The starting design was a 64-residue helical minibinder that lay with its first and third helices against the strands and neighbouring loops of a bacterial DUF1573 domain-containing protein. All structures and binding outcomes here were computed, and none was measured experimentally.

Target: MKTLLTIVLAALLAAPIQFDKTVHDFGEISTKAGKQTCTFTVTNDSDEDLSIFAVVPSCGCTDVVWPRETIAPGKTGKITATYSNDEGVGTFDKTLTVYTSAQKKPIILHLKGSVTKNAK

Starting design: GLSPEEAEALAFLEFLSRAARKSPRAEELLERIIRRLIEEGLGKFKVTDEDMEEIIEIYREIKQ

From helix 1, the binder's Phe12 and Phe15 met the target's Phe53, while Glu8 hydrogen-bonded to the target's Tyr99. From helix 3, Met52, Ile55 and Tyr59 also gathered around Phe53, and Asp49, Glu53 and Arg60 formed salt bridges with the target's Lys105, Lys104 and Glu48, respectively.

Predicted binding after the first round's mutations, I55V and Y59H, was much stronger. Val55 still touched the target's Phe53. His59 gave up the tyrosine's contact with Thr70, but reached the target's Asp49 and hydrogen-bonded to Ser51, so a compact polar ring may suit this spot. Elsewhere, the binder's Glu14 met Arg68 and its Lys46 bonded to Tyr99, while the bridge to Lys105 disappeared. The pair, whose effects could not be separated, became the running best.

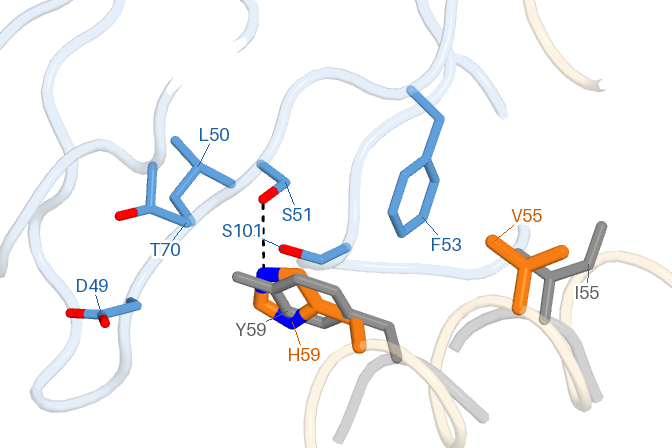
Y59H and I55V, with old side chains gray, new ones orange, and target residues including Asp49, Ser51 and Phe53 blue. Here and below, any dashes link polar atoms that lie close in one sampled model; the text follows the consensus of the predictions, so the two can differ.

In silico, K63N raised affinity in round two. Near the end of helix 3, the lysine had rested on the target's Asp49, whereas asparagine only grazed Asp49 and Thr70. These contacts did not explain the gain. Asn63 joined the running best.

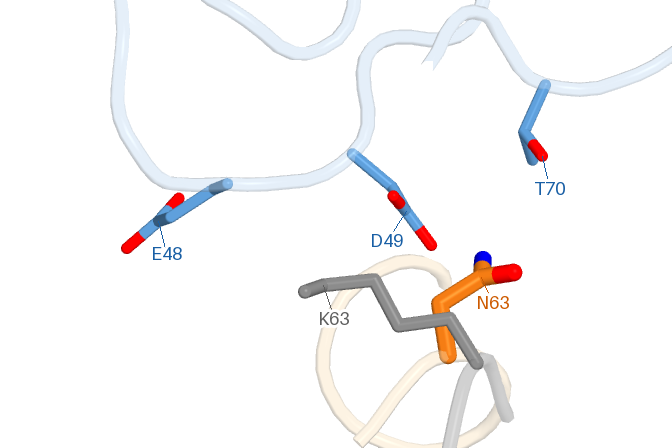
K63N beside the target's Glu48, Asp49 and Thr70.

The affinity prediction for D49M with I56F came back lower, and the pair was dropped. The binder's Asp49 had only brushed Lys104, and methionine found no lasting partner. Phe56 kept the isoleucine's neighbours, but helix 1 lost contacts from Glu8 to Tyr99 and from Phe12 to Phe53. The bulkier ring may have shifted the binder.

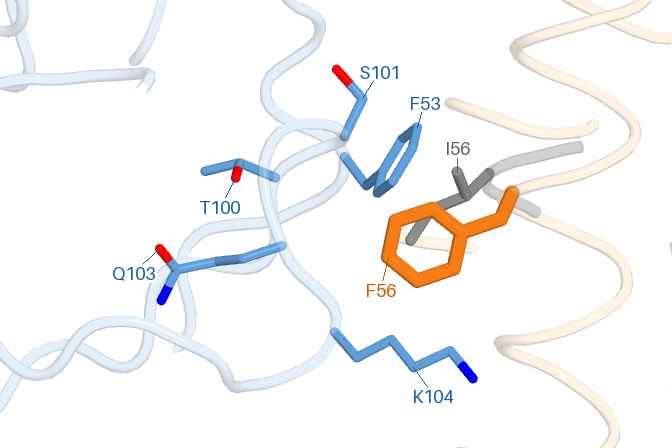
I56F among the target's Phe53, Ser101, Gln103 and Lys104.

As a variant of the running best, P4S was predicted to bind about equally well. Early in helix 1, proline had sat against the target's Ser58, while serine skimmed Val56, Pro57 and Ser58. Close packing here seemed dispensable, but Pro4 stayed.

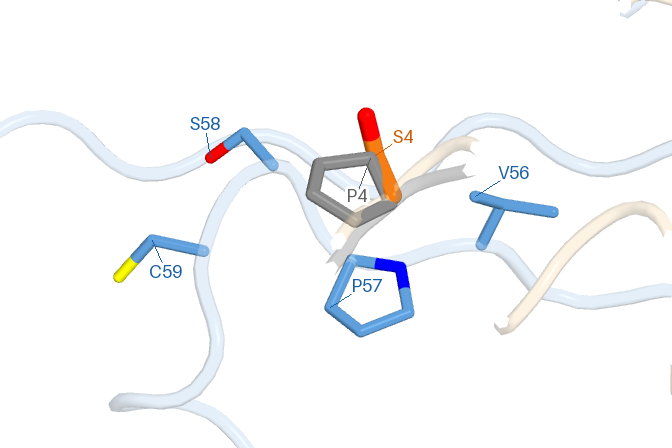
P4S near the target's Val56, Pro57 and Ser58.

Next came V47S, which worsened modelled binding and was set aside. Valine, in the loop before helix 3, had leaned on the target's Tyr99, and serine hardly reached it. The loss of nonpolar cover for that ring was the likely cost.

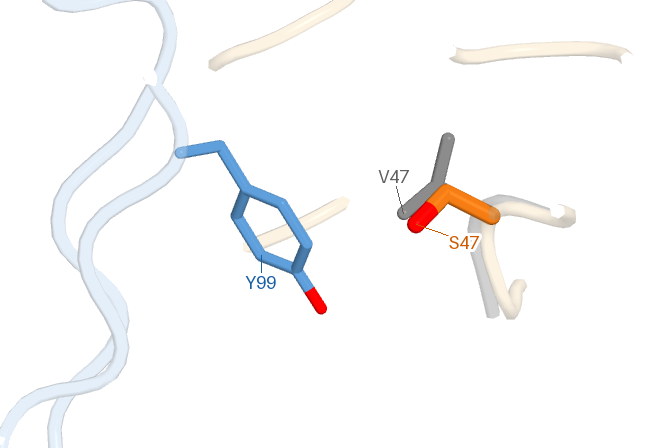
V47S next to the target's Tyr99.

Predicted binding after E53W and I56Y was much weaker, and neither was kept. Tryptophan forfeited the salt bridge from the binder's Glu53 to Lys104 without finding a stable replacement. Tyr56 hydrogen-bonded to the target's backbone at Thr100, Gln103 and Lys104, yet the Glu8 bond to Tyr99 and the Phe12 contact with Phe53 vanished, as they had with Phe56. Lost charge pairing, added bulk or both could have been responsible.

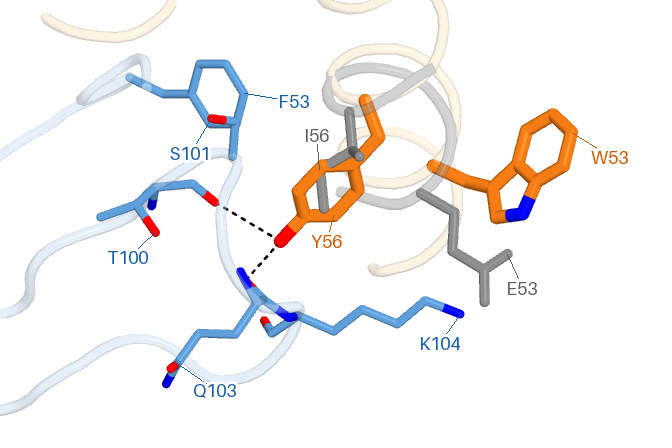
I56Y and E53W with the target's Phe53, Thr100, Gln103 and Lys104.

In silico, V55F with H59Q lowered affinity sharply, and the pair was discarded. Both original side chains had touched the target's Phe53, where a new phenylalanine might have caused crowding. The variant could not be placed reliably, however, so its contacts were unknown.

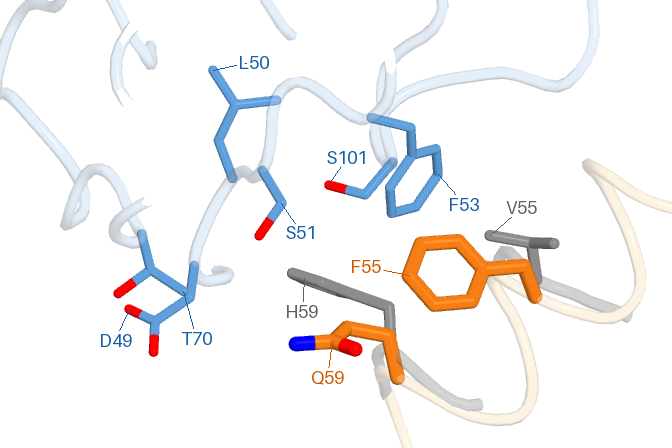
H59Q and V55F laid onto the earlier design's pose, near the target's Ser51 and Phe53.

The affinity prediction for F12I fell steeply, so Phe12 remained. Its ring had spanned the target's Phe53, Ala54 and Tyr99, whereas isoleucine reached only Phe53. The binder's Glu8 and Pro4 lost contacts too, suggesting that the broad aromatic face helped seat helix 1.

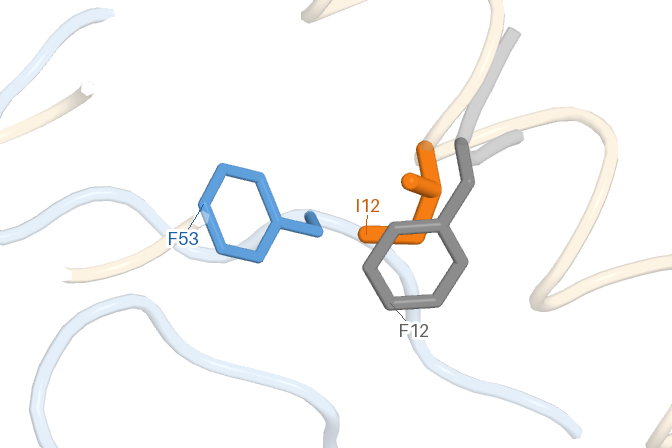
F12I by the target's Phe53, with the old binder laid onto the new pose.

Against the running best, F12W was an equally effective binder in the prediction, and was not adopted. Tryptophan covered the target's Phe53, Ala54 and Tyr99 just as phenylalanine had. Taken with isoleucine, this pointed to a need for an aromatic ring, with no reward for a larger one.

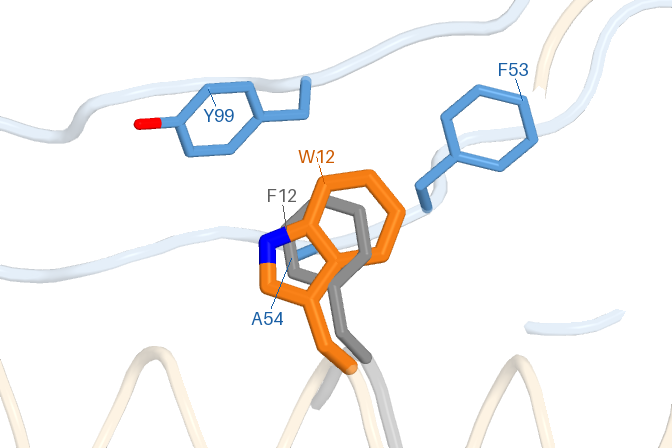
F12W against the target's Phe53, Ala54 and Tyr99.

Round ten brought L2Y with H59M, which greatly worsened modelled binding and went no further. Leu2, at the binder's N-terminus, had only grazed the target's Gly60. Methionine lacked the histidine's ring and was a poor hydrogen-bonding partner for Ser51, but with no trustworthy pose this explanation stayed tentative.

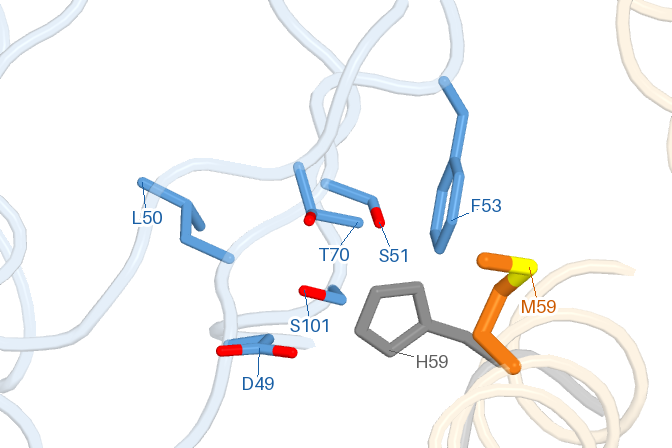
H59M near the target's Asp49, Leu50, Ser51 and Phe53.

Predicted binding after M52V and H59Q was much weaker, leaving the running best unchanged. The shorter Val52 held the target's Tyr99 and Lys104 but no longer reached Phe53. Gln59 preserved the bond to Ser51 while losing the target's Asp49, Leu50 and Ser101, and the binder's Lys46 released Tyr99. Keeping the Ser51 bond was evidently not enough.

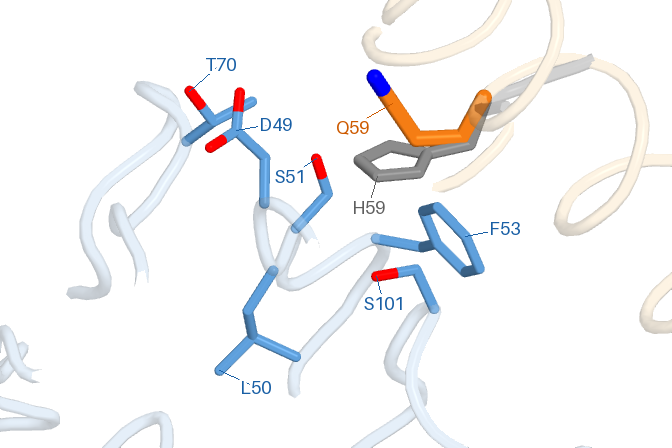
H59Q near the target's Asp49, Leu50, Ser51 and Phe53.

In silico, V47E with E53L cut affinity substantially, and both were rejected. Glu47 stayed against the target's Tyr99 and added a hydrogen bond. Leu53 touched Lys104 but could not pair with its charge, a role the binder's Asp49 took over. Helix 1 meanwhile lost contacts with Ala54, Trp66 and Arg68, which the new polar interactions apparently did not offset.

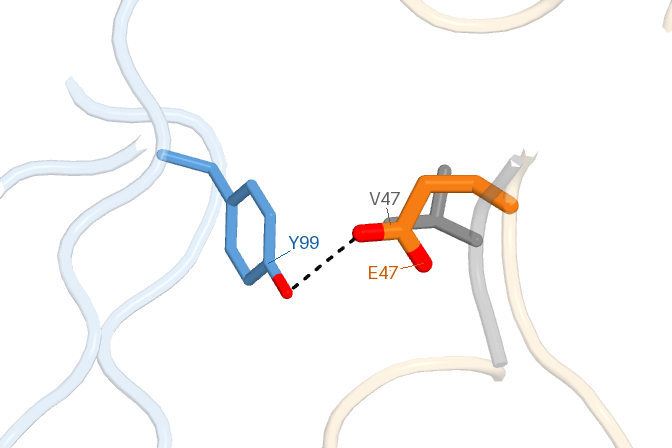
V47E beside the target's Tyr99.

The affinity prediction for L2H with H59Y came back far lower, and the pair was abandoned. His2 brushed the target's Gly60 much as leucine had. The restored Tyr59 lacked the Ser51 hydrogen bond and the contacts with the target's Asp49 and Leu50, and helix 1 left Arg68. This hinted that histidine had mattered in round one, without isolating it.

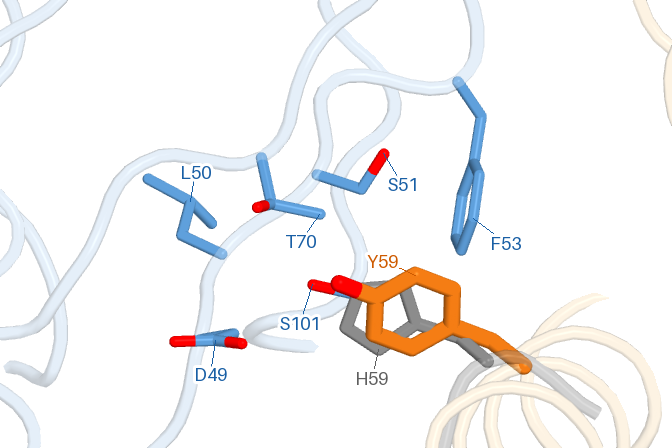
H59Y with the target's Asp49, Leu50, Ser51 and Phe53.

Compared with the running best, P4I was predicted to be a weaker binder, so proline was retained. Isoleucine still met the target's Ser58, but farther along the helix Glu14 came away from Arg68. Since serine had been tolerated, a bulky branched side chain may have sat poorly at the helix start.

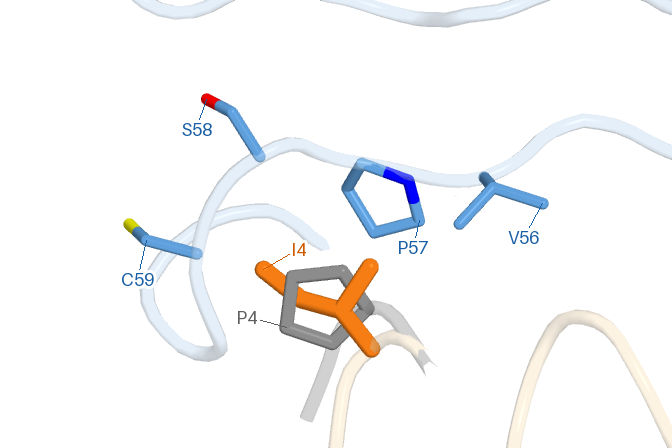
P4I near the target's Val56, Pro57 and Ser58.

Then came L2S with E8Y, which worsened modelled binding considerably and was not carried forward. Ser2 made no persistent contact. Tyr8 lay against the target's Val56 and Tyr99 but lacked the glutamate's hydrogen bond, and helix 1 lost touch with Ser58 and Arg68. The ring may have fitted poorly, though Ser2 could have contributed.

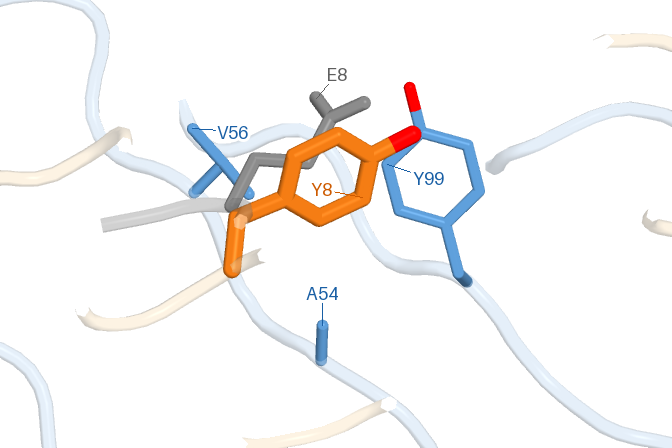
E8Y against the target's Ala54, Val56 and Tyr99.

Predicted binding after E8K and N63R was much weaker, and neither was taken up. Arg63 lost the asparagine's light touch on the target. Lys8 retained both the packing and the hydrogen bond to Tyr99, but the binder's Lys46 and Val47 left that tyrosine. Perhaps the new positive charge displaced Lys46, though the two mutations were not tested apart.

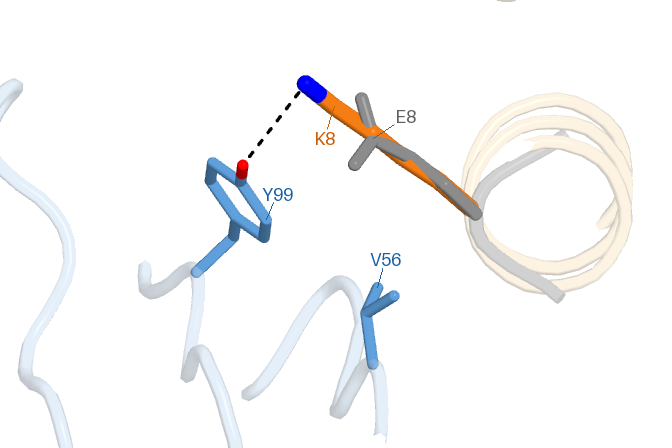
E8K beside the target's Val56 and Tyr99.

The best design overall carried I55V, Y59H and K63N. It had a confidently modelled interface and was predicted to bind far more strongly than the start.

Final design: GLSPEEAEALAFLEFLSRAARKSPRAEELLERIIRRLIEEGLGKFKVTDEDMEEVIEIHREINQ

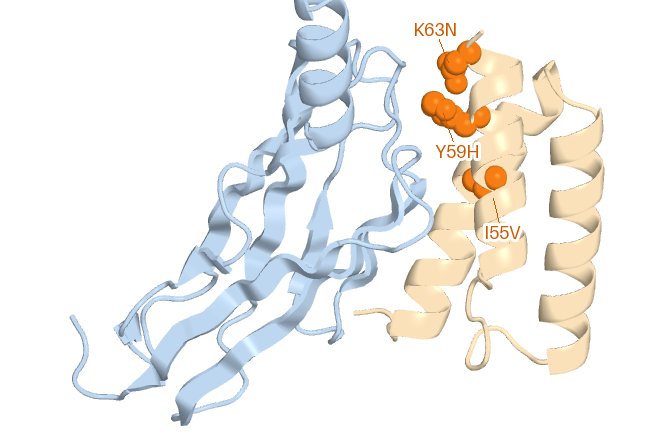
The final complex, with the target pale blue, the binder pale orange and side chains that differ from the start as orange spheres.

The predictions favored a binder that enclosed the target's Phe53 and Tyr99 with well-fitted hydrophobic side chains. The clearest evidence was for an aromatic ring at binder position 12, either phenylalanine or tryptophan, and a nonpolar valine at 47. Phe15, Met52, Val55 and Ile56 completed that surface in the best design. Around it, the predictions favored histidine at 59 against the target's Ser51, glutamate at 8 for Tyr99, glutamate at 53 for Lys104, and asparagine over lysine at 63. The binder's Glu14 and Arg60 also paired with the target's Arg68 and Glu48, but were never varied.

The changes to avoid, on predicted binding, were isoleucine at 4 or 12 and serine at 47. With less certainty, because they came only in pairs, the predictions also disfavored aromatic bulk at 55 or 56, shortening Met52, and replacing Glu8, Glu53 or His59.